Scientist: An arginine sticks out from a helix at this site, beside a patch of hydrophobic side chains. The target is a GntR family transcriptional regulator from Bacillota, possibly just one domain, and the binder is a nanobody.

Target: MNIFLSNLSGKSLYEQIYEQIKQQILEGTLSAGAALPTIRGLAKDLKISVITTARAYSDLERDGFIYSVVGKGSFVSERNQEFVSRQNRSEMRENIQKAVQIARRMNMTRQDFREFVEEVAEGEQWKD

Starting nanobody: EVQLVESGGGLVQAGGSLRLSCVASGITGDLDLAAWYRQPPGNERDWVATIDGDSAKYADSVKGRFTVSRDNAKNTLYLQMNSLEPEDTATYYCWDADNGIWGQGTLVTVSS

Predicted structure:
Amino acid sequence: MNIFLSNLSGKSLYEQIYEQIKQQILEGTLSAGAALPTIRGLAKDLKISVITTARAYSDLERDGFIYSVVGKGSFVSERNQEFVSRQNRSEMRENIQKAVQIARRMNMTRQDFREFVEEVAEGEQWKD
Amino acid sequence: EVQLVESGGGLVQAGGSLRLSCVASGITGDLDLAAWYRQPPGNERDWVATIDGDSAKYADSVKGRFTVSRDNAKNTLYLQMNSLEPEDTATYYCWDADNGIWGQGTLVTVSS
């Protein structure tokens, strides 16, 4: 698990921790059942307050991304495939909507936009 | 068996005060790192305050009005709520960080 905190991001430290752990869970980098660092351990490693880290963890648990086992620590929650897919699809929709807004400001035609999307996608590796 | 039980909620007039309690029972019981959240009717749970030892942080909406404290001898977390406003109406939940458990909630209603 990699957490990178920035004072330049415009987000509070707890929001940065929350979003980065959430994203790693949704991407599958953190697998269901994987152990997270302890709140105190992560706070020490990041050199931030325990309260800041605790808020991130309590928000993640509130939202169902992690759970705790007494005496064992915090873990990535089991999630059904439908929930994970829905969250990823919603994020993809939002990003595409932002891209469409930019394209419209540039007076791109719909075909111009499709061609640009294909150009960007060609630069990536896809599975069969 | 580990449980958190909130109490002290009720109906209070705007400008009034309440003290909420959260009693921990079971093998964990120390509430060393703990928080209060609240859920207004029809809304999501929002963070109110977190305590670690003698240090505490508060949501901006409650700073100067609410104080979190704990009594380790009684395994009890407190939330002192002063100068209550109708916007403070919510179900209040405590959370224990070491065990990752929530209480059942206590309802606070602030009438104008």

How do they meet?

Colleague: All structures and outcomes here are model predictions, so experiments might show different binding effects. Numbering runs sequentially along each chain, without an antibody scheme. That arginine, the target's R40, forms salt bridges with the binder's D32 and D52. CDR1 and CDR2 cover the target's V50 and I51, while CDR3 and the framework lie along its helix bearing S58 and R62.

Scientist: What about D52E+K57E+G100L? In CDR2, D52 and K57 both touch the target's I51, with D52 also reaching V50 and R40. G100 in CDR3 only grazes the target.

Colleague: This variant outperforms the start in silico and becomes the running best. E52 and E57 keep the old contacts, while L100 rests against the target's S68 and G73. Leucine may fill space that glycine leaves empty, but no single replacement can take the credit.

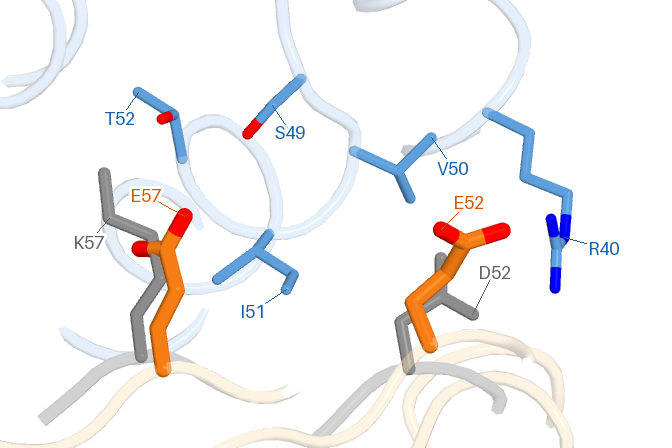
D52E and K57E near the target's R40, V50 and I51, with old side chains gray, new ones orange and target residues blue. Dashes in these pictures mark polar contacts in a single prediction; the text counts only contacts that most of the models share.

Scientist: And T50Q, where the CDR2 threonine lies against the target's I51?

Colleague: It underperforms the running best in silico. Q50 still touches I51 but adds no contact, and its polar amide may be a poor match for that hydrocarbon side chain.

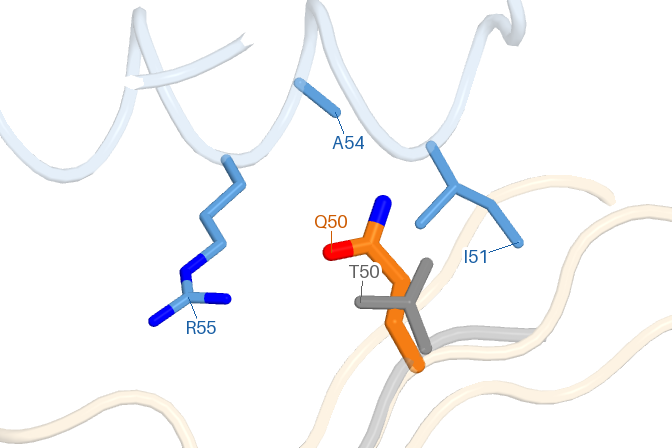
T50Q beside the target's I51, A54 and R55.

Scientist: Take E57S+D98N. E57 touches the target's I51, and D98 in CDR3 now has a salt bridge to its R40.

Colleague: In silico it underperforms badly, with no reliable binding mode. Asparagine lacks the charge to pair with R40, a plausible cause, though the shorter serine could contribute.

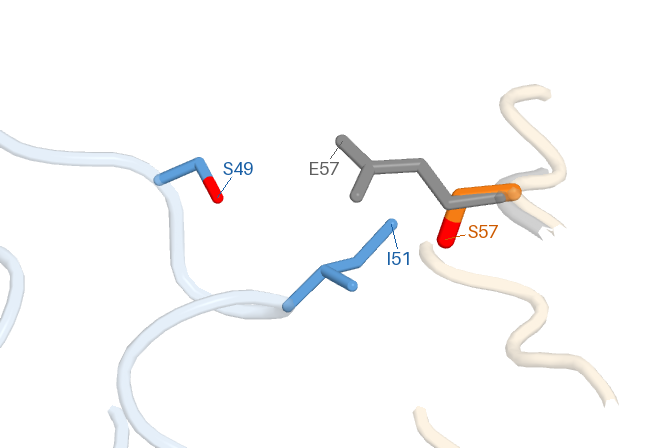
E57S near the target's S49 and I51, overlaid on the earlier pose.

Scientist: What happens with L33I+W95H? L33 in CDR1 contacts the target's V50, and W95 in CDR3 covers its I39, A54 and S58.

Colleague: The pair outperforms the running best in silico and is carried forward. I33 touches the target's R40 as well as V50, and H95 hydrogen-bonds to its S58. The binder's N99 gains a backbone hydrogen bond with the target's S68, so the smaller ring may let CDR3 settle differently.

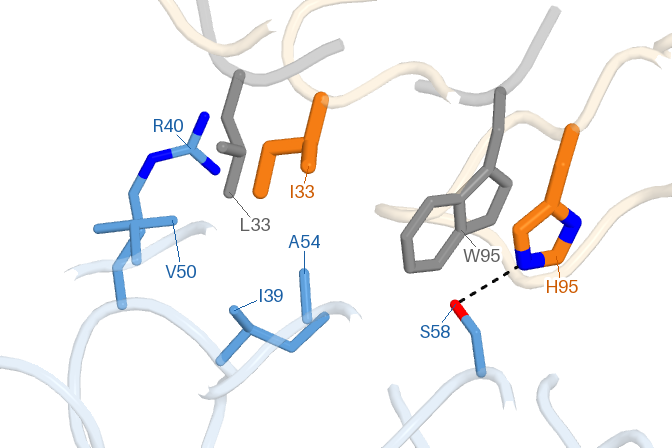
L33I and W95H among the target's I39, R40, V50, A54 and S58.

Scientist: How about L100H? The leucine now sits against the target's S58, E61, I66 and S68.

Colleague: That underperforms in silico. H100 hydrogen-bonds to the target's S68 and S74 but leaves S58, E61 and I66, and the binder's N99 loses its hold. The new bonds apparently don't repay the lost packing.

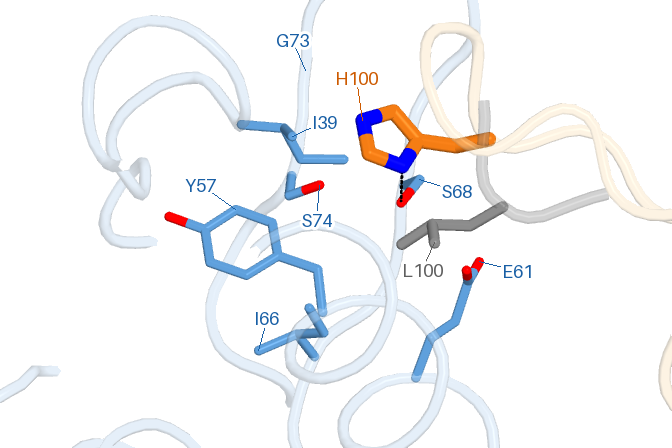
L100H near the target's E61, I66, S68 and S74.

Scientist: Consider I33V+D98N. I33 touches the target's R40 and V50, and D98 pairs with R40.

Colleague: The variant underperforms by a wide margin in silico. V33 keeps only V50, and N98 merely brushes the target's I39. Both let go of R40, which probably explains the drop, though their shares can't be separated.

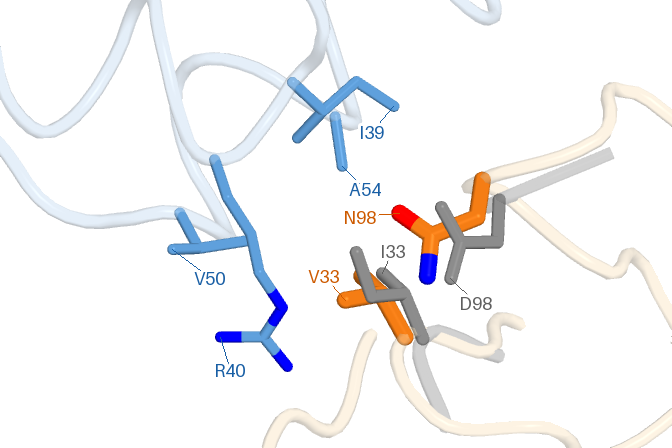
I33V and D98N around the target's I39, R40 and V50.

Scientist: And T50E+E57I+H95Q? T50 and E57 contact the target's I51, while H95 bonds to and rests on its S58.

Colleague: Together they underperform heavily in silico. E50 still touches I51, I57 finds no stable partner, and Q95 keeps the hydrogen bond without the packing. A charge beside I51 and the missing ring are both possible costs.

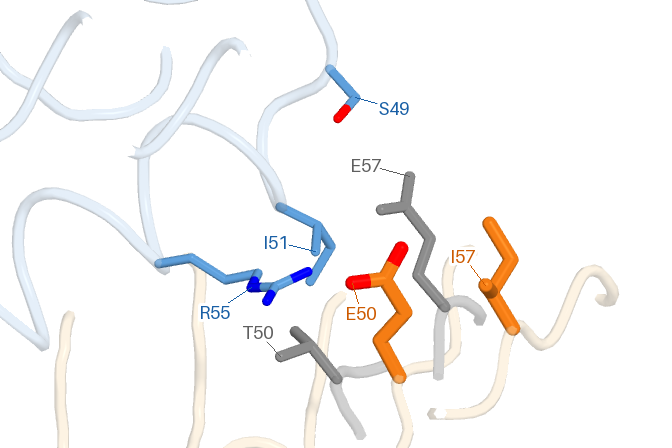
T50E and E57I near the target's S49, I51 and R55.

Scientist: What of H95Y+D98S, changing the binder's partners for the target's S58 and R40?

Colleague: It underperforms sharply in silico, and the complex can't be placed with confidence. Serine cannot form the salt bridge, and tyrosine may be too bulky beside S58.

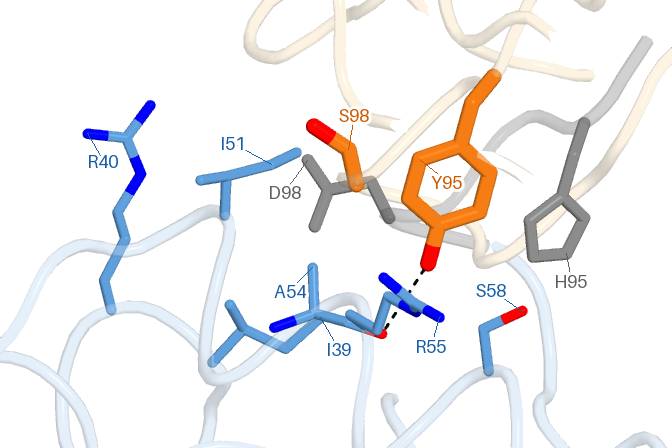
H95Y and D98S near the target's R40, A54 and S58.

Scientist: Then T50F? The threonine's one partner is the target's I51.

Colleague: Phenylalanine outperforms it in silico, giving a new running best. F50 spans the target's I51, A54 and R55. A flat, nonpolar ring likely suits this helix face, covering two hydrophobic residues and perhaps the arginine's carbon stem.

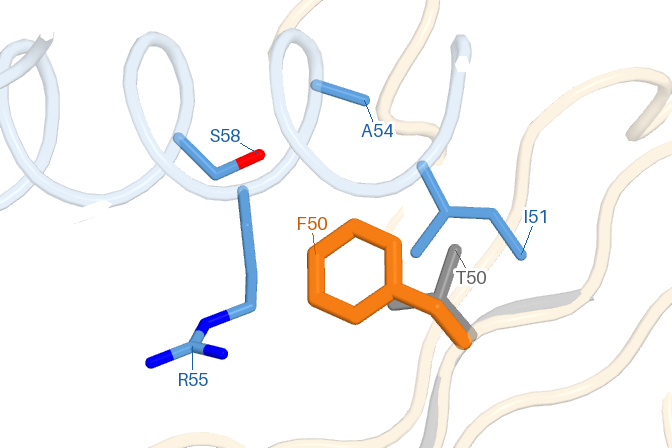
T50F against the target's I51, A54 and R55.

Scientist: How does E57W+L100K fare? E57 touches the target's I51, and L100 nestles among its Y57, S58, E61 and S68.

Colleague: It underperforms severely in silico, leaving no trustworthy pose. Lysine may fit the leucine's niche poorly despite the nearby glutamate, or tryptophan may crowd CDR2, but there are no contacts to judge by.

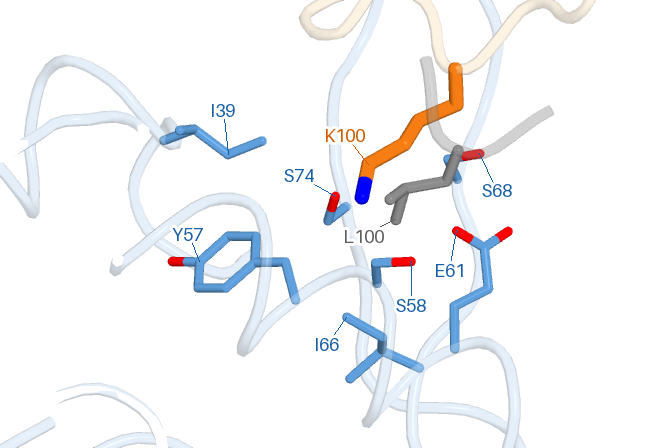
L100K near the target's Y57, S58, E61 and S68.

Scientist: And S55G+L100Y? The binder's S55 in CDR2 skims the target's I51, and L100 occupies that same niche.

Colleague: This variant underperforms greatly in silico. The pose shifts, G55 makes no lasting contact, and Y100 lies against the target's I39, S68 and G73. The binder's F50 also loses the target's R55. The larger ring may displace the binder, though glycine could loosen CDR2 too.

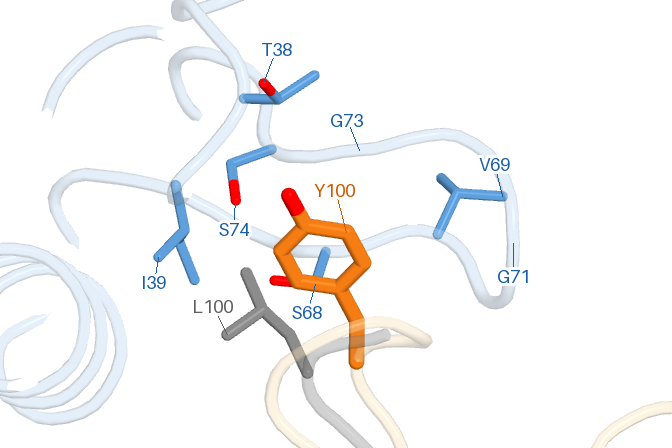
L100Y near the target's I39, S68 and G73, with the old binder overlaid on the new pose.

Scientist: What about F50H+L100F? F50 covers the target's I51, A54 and R55, and L100 its Y57, S58, E61 and S68.

Colleague: In silico the pair underperforms by a long way, with no dependable pose. Histidine makes one contact patch more polar and phenylalanine makes the other bulkier, and either could be responsible.

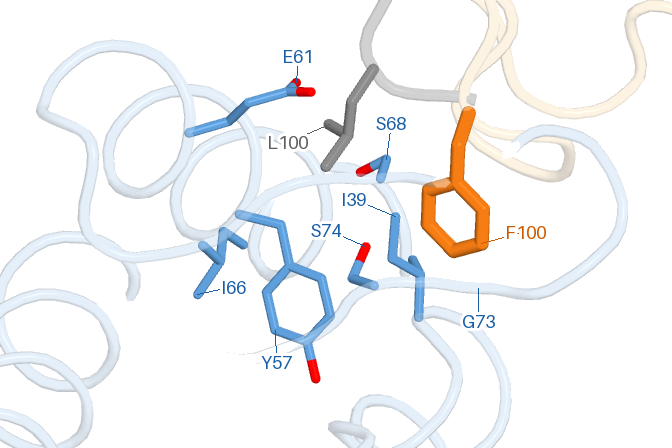
L100F near the target's Y57, E61, I66 and S68.

Scientist: Does L100H behave differently now that the binder has F50 and the leucine also reaches the target's Y57?

Colleague: It underperforms again in silico, this time by a lot. H100 touches only the target's S68 and G73, and the binder's H95 loses its bond to the target's S58. Leucine's branched, nonpolar shape seems to hold CDR3 against the helix better.

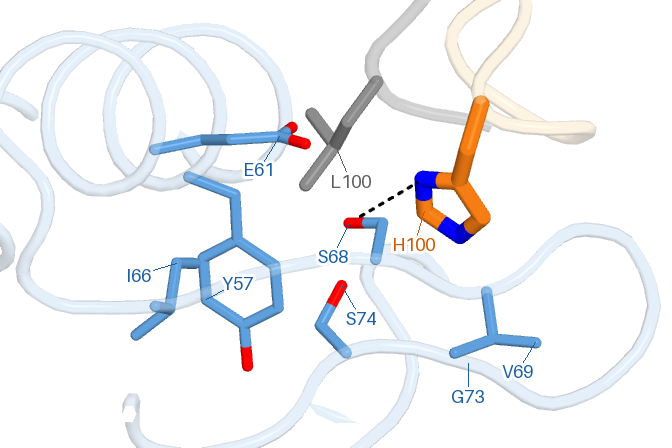
L100H near the target's Y57, E61, S68 and G73.

Scientist: Take F50W+S55K+A56Q, all in CDR2. F50 spans the target's I51, A54 and R55, while the other two hardly reach I51.

Colleague: The trio underperforms steeply in silico. W50 keeps the same partners, K55 only grazes I51, and Q56 makes no consistent contact. The binder's H95 comes off the target's S58, perhaps nudged by the bigger ring, but the cause isn't isolated.

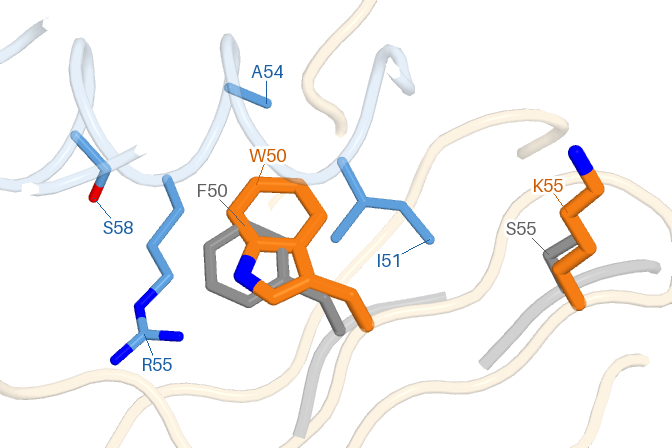
F50W and S55K near the target's I51, A54, R55 and S58.

Scientist: And H95W alone, restoring the starting residue where histidine bonds to the target's S58?

Colleague: Tryptophan underperforms histidine by far in silico. It covers the target's I39, A54 and S58, yet that hydrogen bond disappears, as do the contacts of the binder's N99. This isolates histidine's value in the running best, probably as a compact ring that bonds without crowding CDR3.

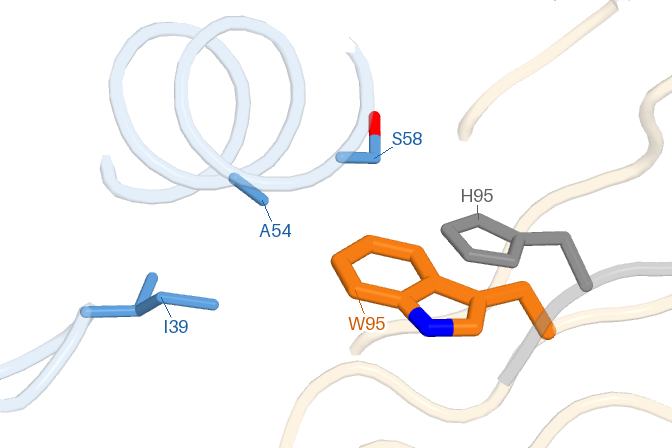
H95W beside the target's I39, A54 and S58.

Scientist: What about N99L? This CDR3 asparagine touches the target's V70 and has a backbone hydrogen bond with its S68.

Colleague: It underperforms drastically in silico. L99 only skims the target's V70 and G71, and the binder's Y37, R45 and H95 lose hydrogen bonds to the target's D59, R62 and S58. Asparagine may support the loop's shape, although the contacts don't fully explain such widespread losses.

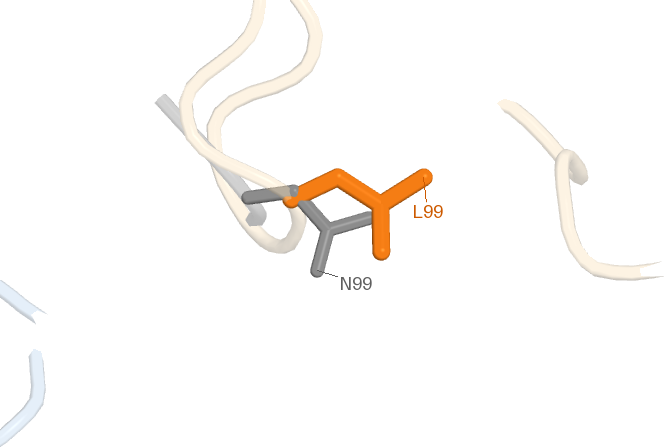
N99L with the old binder overlaid on the new pose and no target residue close enough to draw.

Scientist: And F50E, at the ring covering the target's I51, A54 and R55?

Colleague: Glutamate underperforms very strongly in silico, and no convincing pose emerges. Any attraction to R55 seems unable to make up for removing the ring and putting a charge on a largely nonpolar patch.

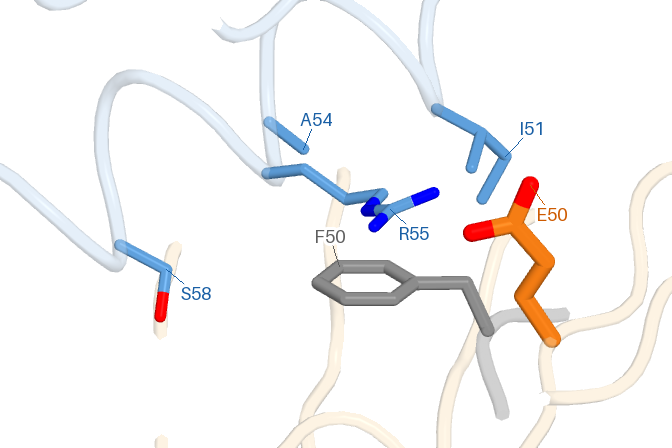
F50E near the target's I51, A54 and R55.

Scientist: How about D32N+F50A+I101P? D32 in CDR1 pairs with the target's R40, F50 covers that patch, and I101 in CDR3 brushes the target's V70.

Colleague: The combination underperforms massively in silico, without a credible pose. It removes a charge, strips away the ring and constrains the CDR3 backbone, any of which could matter.

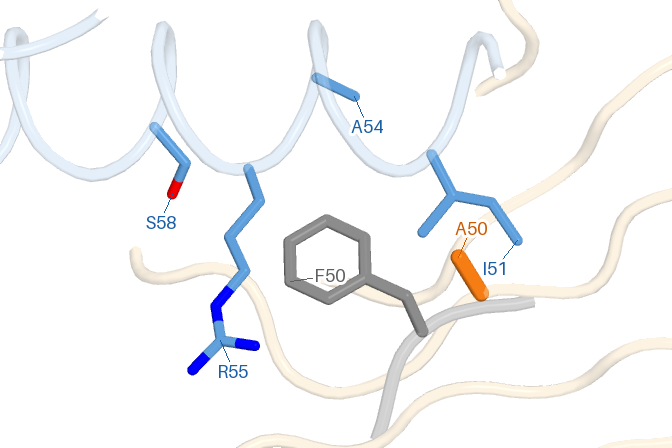
F50A near the target's I51, A54 and R55.

Scientist: Which design comes out best overall?

Colleague: The one carrying L33I+T50F+D52E+K57E+W95H+G100L. It far outperforms the start in silico, and its interface is predicted with confidence.

Final nanobody: EVQLVESGGGLVQAGGSLRLSCVASGITGDLDIAAWYRQPPGNERDWVAFIEGDSAEYADSVKGRFTVSRDNAKNTLYLQMNSLEPEDTATYYCHDADNLIWGQGTLVTVSS

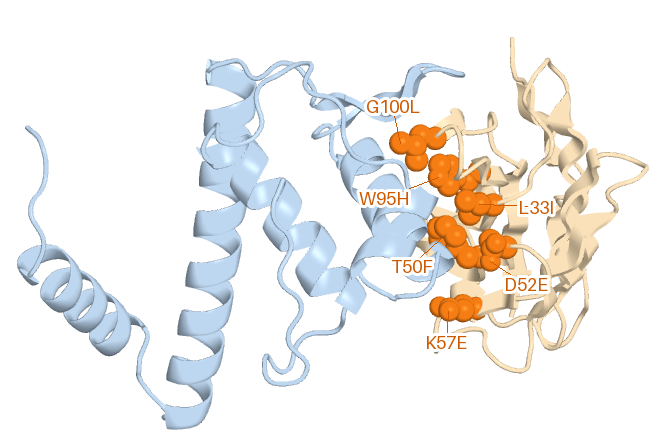
The whole final complex, with the target pale blue, the binder pale orange and side chains that differ from the start as orange spheres.

Scientist: So what does this target want from a binder?

Colleague: The predictions favor acidic partners for the target's R40, supplied by the binder's D32 and E52, with I33 packed alongside. D98 also looks worth keeping, though it pairs with R40 only in earlier models and is never replaced alone.

They favor phenylalanine at binder position 50 over the target's I51, A54 and R55. In CDR3, they favor histidine at 95 for the target's S58, asparagine at 99 by its S68 and V70, and leucine at 100 between its helix and strand. The framework's Y37, R45, W47 and W102 complete the contact along that helix.

They argue against neutralizing the acids near R40, putting glutamine or glutamate at binder position 50, or using tryptophan at 95, leucine at 99 or histidine at 100. Larger rings at 50 and 100 also look risky, though they appear only alongside other replacements.